The target is DOPA 4,5-dioxygenase from Acinetobacter, or possibly one domain of it, with the sequence: MNSRCQSMQYHAHIFFDLEDEQEIICLREHLLHIFPKRIFVGRLLNRAVGPLPKPMFQLEYENVDADYVHQMLSQECLGFSVLIHPILDHEIEAHTTYATWLGVPLELYLDKL

The starting binder is a 118-residue nanobody (VHH): EVQLVESGGGLVQAGGSLRLSCAASGSDLARSANRWYRQAPGKQRELVASIGFPGLIFYVDSVKGRFTISRDNAENTLYLQMNSLKPEDTAVYYCWDVSLERPRESYWGQGTQVTVSS

Predicted structure:
């Protein structure tokens, strides 16, 4: 039996408007403090990149942490749009069918996946 | 329905103080994220301070040490205590609310004018 069958990975993208950048810097530092180091917290990107339509930072984590991360994001990121998706070979389905939005959903640039 | 009503604005001399209130109905501020924004004439609206859920507090640099955001859960009211006011603080101040129960819906007050004379 291959133990890797249980290692589904997730990304979460926390989107923001530039007018709120100072607040999001504080929020990111807070998340860095409260999450264990196995939950990766990426740096801010202050422009749209690839399929992502707005500035954001991302989290990367394993399925074992997914319930904890998703609950914490629903509280700590209240007032921001958050895209949560698994990492799958079929990227369009990962970002659509299998994705979850916290807050207001955004339209992705799917042609850039 | 959610309603936010700001009060406490007015005319004050530089160096003075004001306390803004935002009374909420239809939303439980104890289970919300809240912000104060301000907008000066001819400028874009800017964030001033926030208190998140469960309670992370943030201030923009220009008001740190002078302004204090707080909530009174019994009165369901958001506050902004503004000390050492400067003419640059002259603006309409707006409160903002998003609740855990309706996380995709944000609400704004109508605003209260703050004018700081030099």
């Amino acid at each position: 039996m291959n133990s890797r069958c249980q290692s589904m990975q997730y990304h979460a993208h926390i989107f923001f408007d530039l007018e709120d950048e100072q607040e999001i810097i504080c929020l990111r530092e807070h998340l860095l403090h409260i999450f264990p180091k196995r939950i990766f917290v990426g740096r801010l990107l202050n422009r749209a990149v690839g399929p992502l339509p707005k500035p954001m930072f991302q989290l990367e984590y394993e399925n074992v942490d997914a319930d904890y991360v998703h609950q914490m994001l629903s509280q700590e990121c209240l007032g921001f749009s958050v895209l949560i998706h698994p990492i799958l070979d079929h990227e369009i389905e990962a970002h659509t069918t299998y994705a979850t939005w916290l807050g207001v959903p955004l339209e992705l640039y799917l042609d850039k996946l | 329905e959610v309603q936010l009503v700001e009060s406490g604005g007015g005319l004050v001399q530089a160096g003075g103080s004001l306390r803004l209130s935002c009374a909420a109905s239809g939303s439980d501020l104890a289970r919300s994220a809240n912000r104060w924004y301000r907008q000066a004439p001819g400028k874009q609206r800017e964030l001033v301070a926030s208190i998140g859920f469960p309670g992370l507090i943030f201030y923009v640099d220009s008001v740190k040490g002078r302004f204090t955001i707080s909530r009174d859960n019994a009165e369901n009211t958001l506050y902004l205590q503004m000390n050492s006011l400067k003419p640059e603080d002259t603006a309409v101040y707006y409160c903002w609310d998003v609740s855990l129960e309706r996380p995709r819906e944000s609400y704004w007050g109508q605003g209260t004018q703050v004018t700081v004379s030099s």

The site includes two helical stretches of the target, Gln22 to His30 and Ser74 to Glu76, the loop around Leu78, and a segment from Trp101 to Pro105. Numbering is sequential along each chain and follows no antibody scheme. All structures and outcomes are computed, and none is confirmed by experiment. Each candidate is built on, and compared with, the best design so far, called the working design.

## Candidate 1

Ser99→Asn + Leu100→Ile alters CDR3, where Ser99 grazes target Leu78 and Leu100 rests against target Gln75 and Leu78. Following these mutations, the binder is predicted to bind more strongly, and it becomes the working design. Both new residues keep the old partners, so the contacts do not explain the gain.

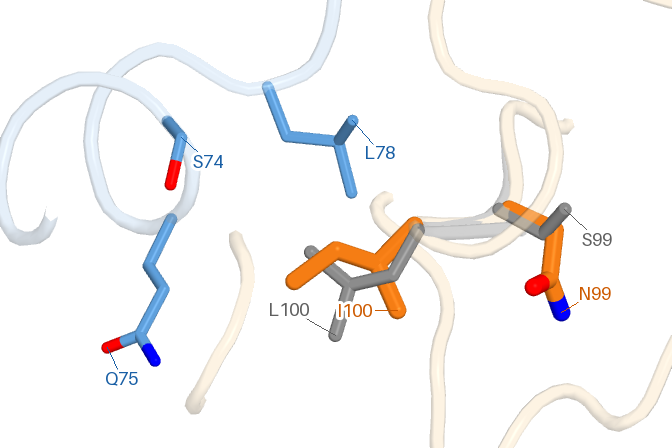
Ser99→Asn + Leu100→Ile near target Ser74, Gln75 and Leu78, with old side chains gray, new ones orange and target residues blue. In every panel, a dashed line is a polar contact in that particular model; only those that persist from model to model count as bonds in the text.

## Candidate 2

In CDR2, Ser50→Asn + Phe53→Leu replaces a serine hydrogen-bonded to target Glu23 and a ring lying against target Gln75 and Leu78. The variant shows a large loss in predicted affinity and is discarded. It cannot be placed reliably on the target. A disturbed bond to target Glu23 is one possible cause, but neither mutation is tested alone.

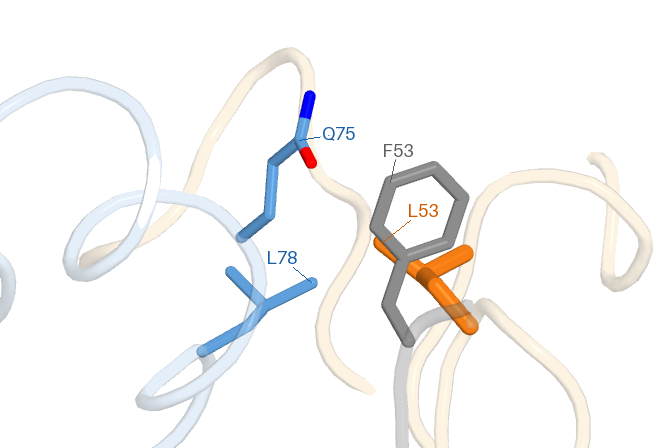
Phe53→Leu, superposed on the earlier pose, beside target Gln75 and Leu78.

## Candidate 3

The mutations are Phe53→Tyr + Asn99→Lys + Arg104→Tyr. Binder Phe53 contacts target Gln75 and Leu78, and Asn99 brushes the latter. Binder Arg104 hydrogen-bonds to the target backbone at Trp101 and Gly103 and lies against Gly103 and Pro105. Versus the working design, this candidate is expected to bind far worse and is dropped. No dependable complex emerges, leaving the cause unresolved.

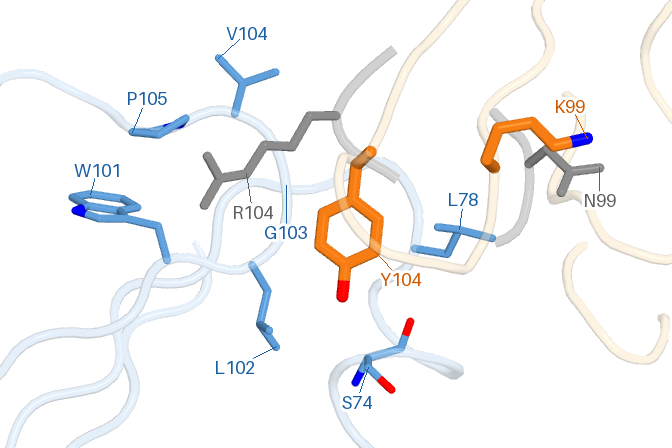
Asn99→Lys and Arg104→Tyr, superposed on the earlier pose, near target Leu78 and Trp101 to Pro105.

## Candidate 4

Consider Gly52→Phe, at a CDR2 position with no consistent target contact. Modelled affinity is greatly raised, and the mutation is carried forward. The new ring lies against target Glu23, Leu27 and Phe80. It probably fills space that glycine leaves empty, burying nonpolar surface between a target helix and the adjacent loop.

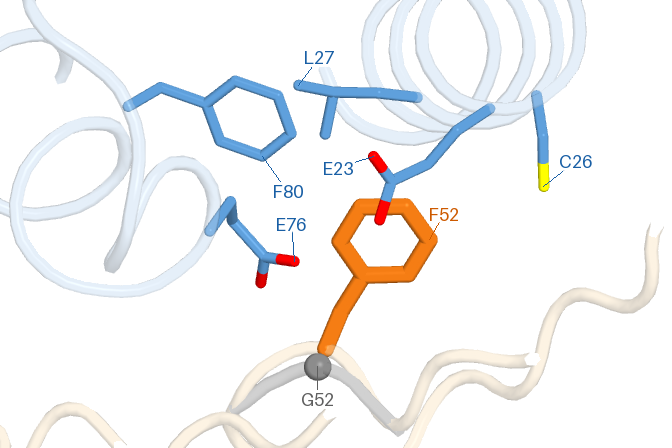
Gly52→Phe among target Glu23, Cys26, Leu27, Glu76 and Phe80.

## Candidate 5

Ala33→Leu enlarges a CDR1 side chain that sits against target Leu78. After this mutation, the binder is predicted to bind much more weakly, so alanine stays. No reliable binding geometry is obtained. The likely inference is that the space beside target Leu78 admits a methyl group but not a leucine.

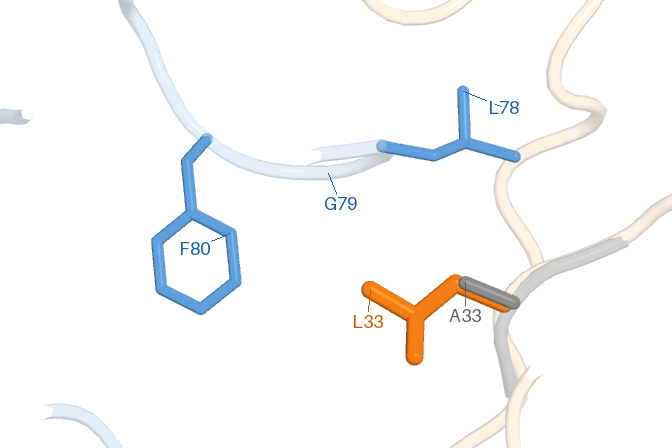
Ala33→Leu, superposed on the earlier pose, beside target Leu78, Gly79 and Phe80.

## Candidate 6

Arg104→Asn shortens the CDR3 residue that bonds to the target backbone at Trp101 and Gly103 and runs along Gly103, Val104 and Pro105. The variant shows essentially no change in computed affinity, and the working design stands. Asparagine still contacts target Gly103 and Val104 but makes neither hydrogen bond. Those bonds may add little net stability, perhaps because water can satisfy the same backbone groups.

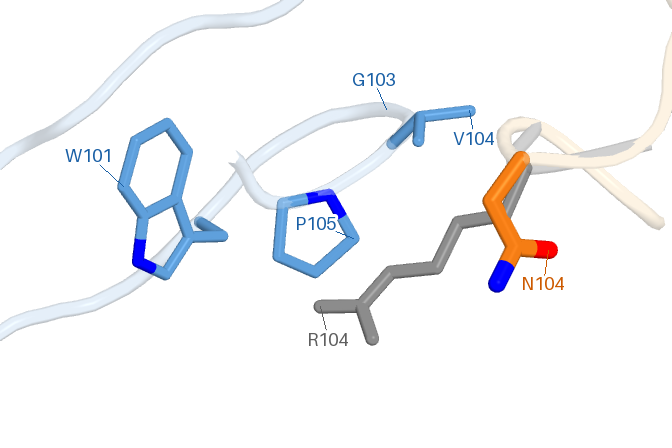
Arg104→Asn beside target Trp101, Gly103, Val104 and Pro105.

## Candidate 7

Phe53→Leu + Pro54→Leu + Arg102→Ser spans CDR2 and CDR3. In the binder, Phe53 lies on target Gln75 and Leu78, Pro54 just reaches target Glu76, and Arg102 has no lasting partner. Versus the working design, this candidate is predicted to bind better, and all three mutations are kept.

Binder Leu53 retains the ring's partners, Leu54 settles against target Gln75 and Glu76, and Ser102 makes no stable contact. Binder Leu56 gains contact with target Cys26 and Leu27, while binder Asp61 loses a backbone hydrogen bond to target Gln22 and binder Ile100 leaves target Leu78. Closer CDR2 packing plausibly outweighs these losses, although no single mutation can be credited.

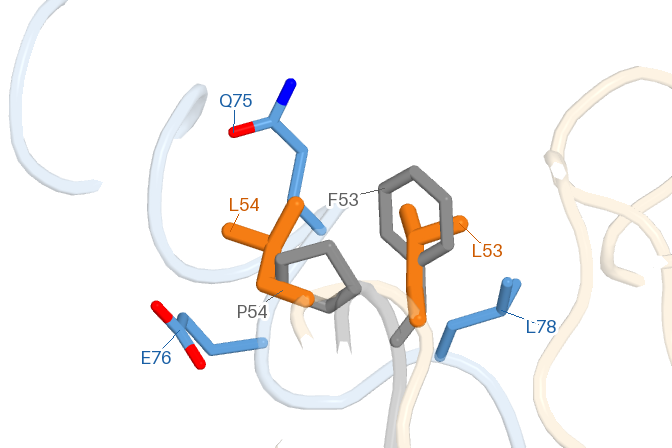
Phe53→Leu and Pro54→Leu beside target Gln75, Glu76 and Leu78.

## Candidate 8

Consider Leu54→Tyr + Phe58→Leu + Arg104→Pro. Binder Leu54 contacts target Gln75 and Glu76, Phe58 covers target Gln22, Glu23 and Cys26, and Arg104 bonds to the backbone of target Trp101 and Gly103. Predicted affinity is sharply lowered, and the candidate is set aside. Its position on the target is uncertain, so contacts offer no explanation.

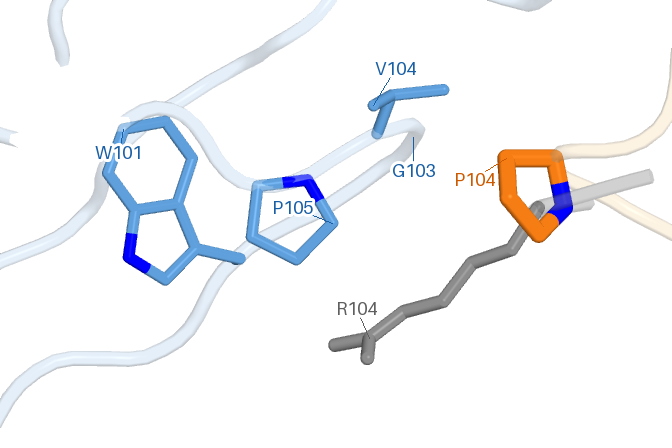
Arg104→Pro with target Trp101, Gly103, Val104 and Pro105.

## Candidate 9

Ser32→Ile + Trp96→His + Arg104→Tyr replaces the same backbone-bonded arginine, a CDR1 serine that skims target Leu78, and a CDR3 tryptophan that skims target Gly79. The result is a large loss in computed affinity, and nothing is retained. No trustworthy complex is obtained. The tryptophan might support the binder's own loop structure, but the three effects cannot be separated.

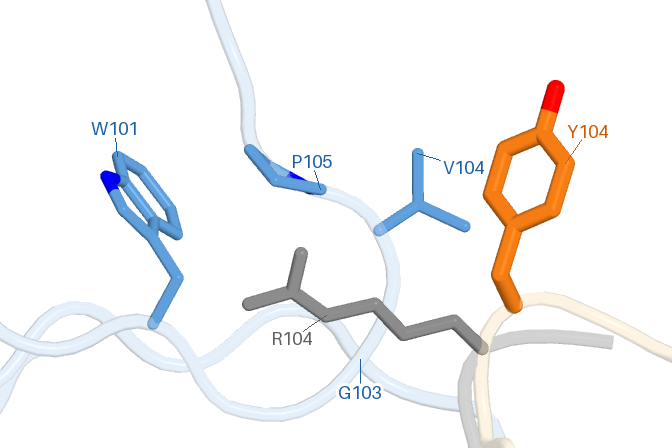
Arg104→Tyr with target Trp101, Gly103, Val104 and Pro105.

## Candidate 10

Phe58→Thr removes the CDR2 ring that covers target Gln22, Glu23 and Cys26. Versus the working design, the candidate is expected to bind worse, so phenylalanine remains. Threonine reaches target Glu23 and Cys26 but not Gln22, and binder Leu56 loses target Cys26. A broad ring appears to cover this helix better than a small polar side chain does.

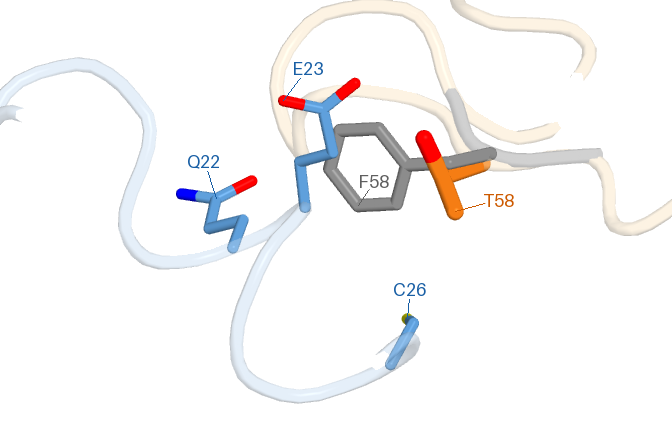
Phe58→Thr beside target Gln22, Glu23 and Cys26.

## Candidate 11

Consider Leu54→His + Leu56→His + Arg104→Trp. Binder Leu54 meets target Gln75 and Glu76, Leu56 meets target Cys26, Leu27 and His30, and Arg104 bonds to the target backbone. Modelled affinity is greatly lowered, and the working design is unchanged.

Binder His54 hydrogen-bonds to target Gln75 but leaves Glu76, His56 keeps only target Cys26, and Trp104 merely grazes target Gly103 and Val104. Binder Phe52 also loses target Phe80. The new hydrogen bond apparently cannot offset this widespread loss of contact.

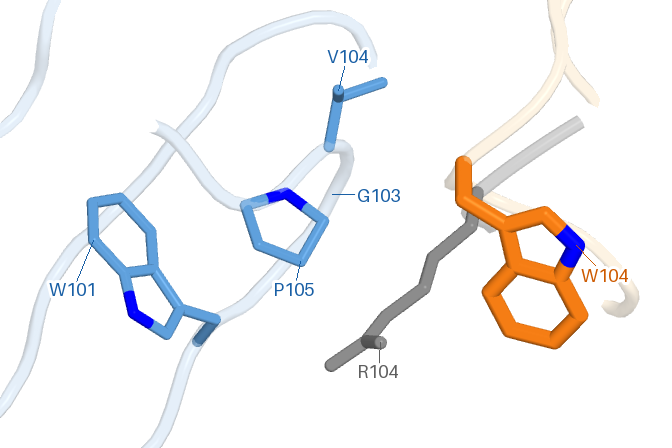
Arg104→Trp near target Trp101, Gly103, Val104 and Pro105.

## Candidate 12

Asn99→Ser + Ile100→Leu + Arg104→Ser restores two starting residues and shortens the backbone-bonded arginine. Beforehand, Asn99 brushes target Leu78 and Ile100 rests on target Gln75. With these mutations, the binder is predicted to bind about as strongly as before, and they are not adopted.

Binder Ser99 grazes target Leu78, Leu100 grazes target Ser74 and Leu78, and Ser104 contacts target Val104. These CDR3 positions seem to matter little at this stage, although opposing effects could cancel.

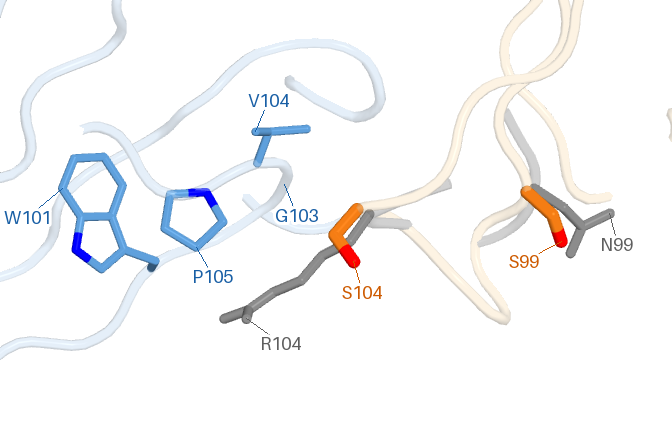
Asn99→Ser and Arg104→Ser, shown with target Trp101, Gly103, Val104 and Pro105.

## Candidate 13

The mutations are Phe52→Ser + Phe58→Ala + Val98→Pro. Binder Phe52 contacts target Glu23, Leu27 and Phe80, Phe58 covers target Gln22, Glu23 and Cys26, and Val98 in CDR3 meets target Leu78. The variant shows a large loss in predicted affinity and is rejected. It has no well-defined placement. Removing both rings probably strips away much of the buried surface, and proline may also distort CDR3.

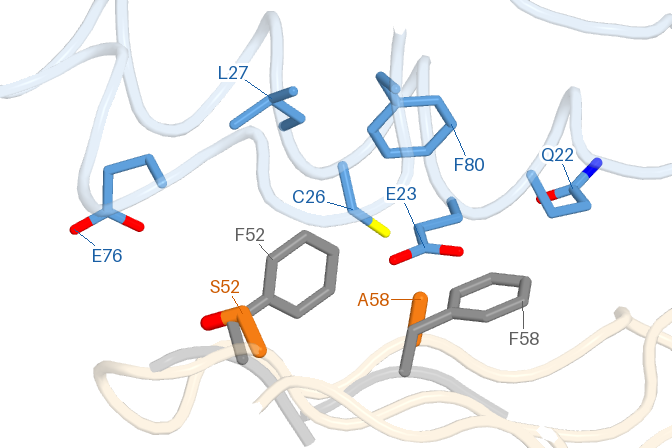
Phe52→Ser and Phe58→Ala near target Gln22, Glu23, Cys26, Leu27 and Phe80.

## Candidate 14

Phe52→Trp + Leu54→Thr + Arg104→Phe changes the ring on target Glu23, Leu27 and Phe80, the leucine on target Gln75 and Glu76, and the backbone-bonded arginine. Versus the working design, this candidate is computed to bind far worse and is not kept.

Binder Trp52 hydrogen-bonds to target Glu23 and contacts Cys26, Leu27 and His30, but not Phe80. Binder Thr54 scarcely reaches target Glu76, and Phe104 lies on target Gly103 and Pro105. New contacts form with target Gln22 and Gly79, but binder Leu56 loses target Cys26 and Leu27. The larger indole may displace that leucine, though its effect is not isolated.

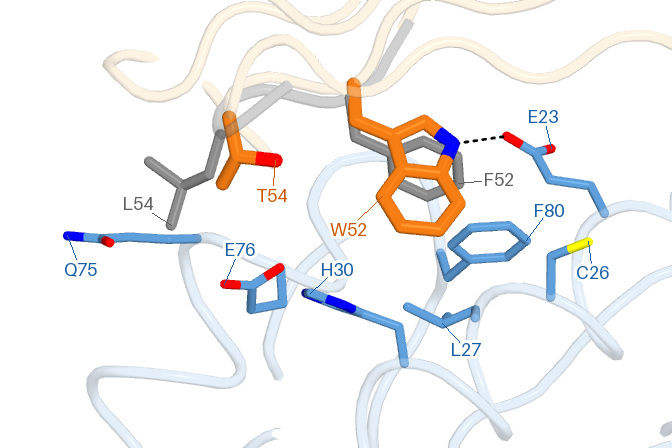
Phe52→Trp and Leu54→Thr among target Glu23, Leu27, His30, Glu76 and Phe80.

## Candidate 15

Consider Leu53→Asp + Phe58→Arg, which replaces the leucine on target Gln75 and Leu78 and the ring on target Gln22, Glu23 and Cys26. Expected affinity is steeply lowered, and both mutations are discarded. No reliable complex is found. Burying charges at these packing positions is probably costly, even with acidic target Glu23 near the arginine.

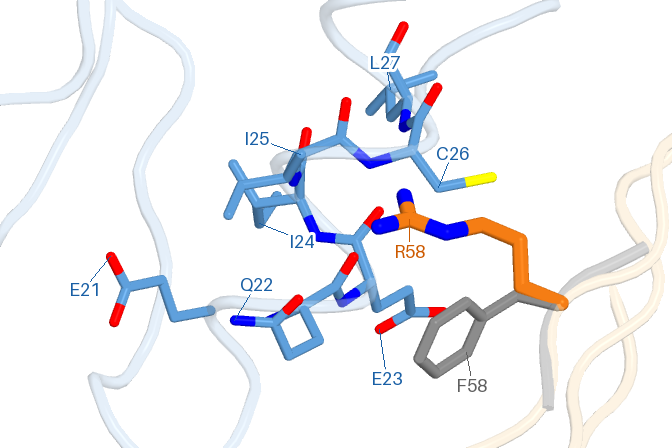
Phe58→Arg, superposed on the earlier pose, beside target Glu21 to Leu27.

## Candidate 16

Ser50→His + Leu53→Asn + Leu54→Ile lies within CDR2. Binder Ser50 hydrogen-bonds to target Glu23, Leu53 contacts target Gln75 and Leu78, and Leu54 contacts target Gln75 and Glu76. Following these mutations, the binder is predicted to bind much more weakly, and the working design stands.

Binder His50 still bonds to target Glu23 and reaches Phe80, but Asn53 and Ile54 both lose target Gln75. Binder Phe52 leaves target Glu23, and binder Arg35 loses its bond to the backbone of target Gly79, which binder Trp96 now presses against. Crowding by histidine and poorer coverage of target Gln75 may both contribute.

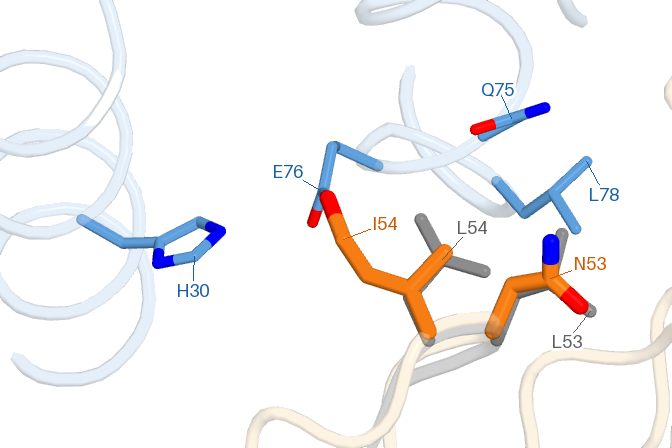
Leu53→Asn and Leu54→Ile near target His30, Gln75, Glu76 and Leu78.

## Final design and target preferences

The best design is candidate 7, which is predicted to bind far better than the start. It carries Gly52→Phe + Phe53→Leu + Pro54→Leu + Ser99→Asn + Leu100→Ile + Arg102→Ser.

Its sequence is: EVQLVESGGGLVQAGGSLRLSCAASGSDLARSANRWYRQAPGKQRELVASIFLLGLIFYVDSVKGRFTISRDNAENTLYLQMNSLKPEDTAVYYCWDVNIESPRESYWGQGTQVTVSS

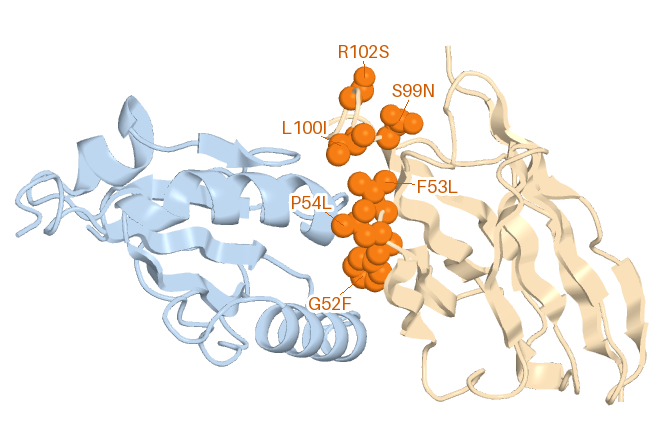
The final complex, with the target pale blue, the binder pale orange and side chains that differ from the start as orange spheres.

The predictions favor a hydrophobic CDR2 surface spread over the two target helices. The clearest evidence supports phenylalanine at binder position 52, against target Glu23, Leu27 and Phe80, and at position 58, over target Gln22, Glu23 and Cys26. Leucines at binder positions 53, 54 and 56 complete this surface, although their support comes only from combined mutations.

Around this core, the favored binder keeps a small Ala33 and a compact Val98 against target Leu78, with hydrogen bonds from Ser50 to target Glu23 and from Arg35 to the backbone of target Gly79. Binder position 104 appears less demanding and tolerates small polar residues. Aromatics and proline there occur only in much poorer candidates that carry other mutations, so their own effect is unknown.

The predictions argue against added bulk at binder position 33 and against shrinking the ring at 58. More tentatively, they disfavor enlarging positions 50 or 52 and placing polar or charged side chains in the hydrophobic CDR2 surface.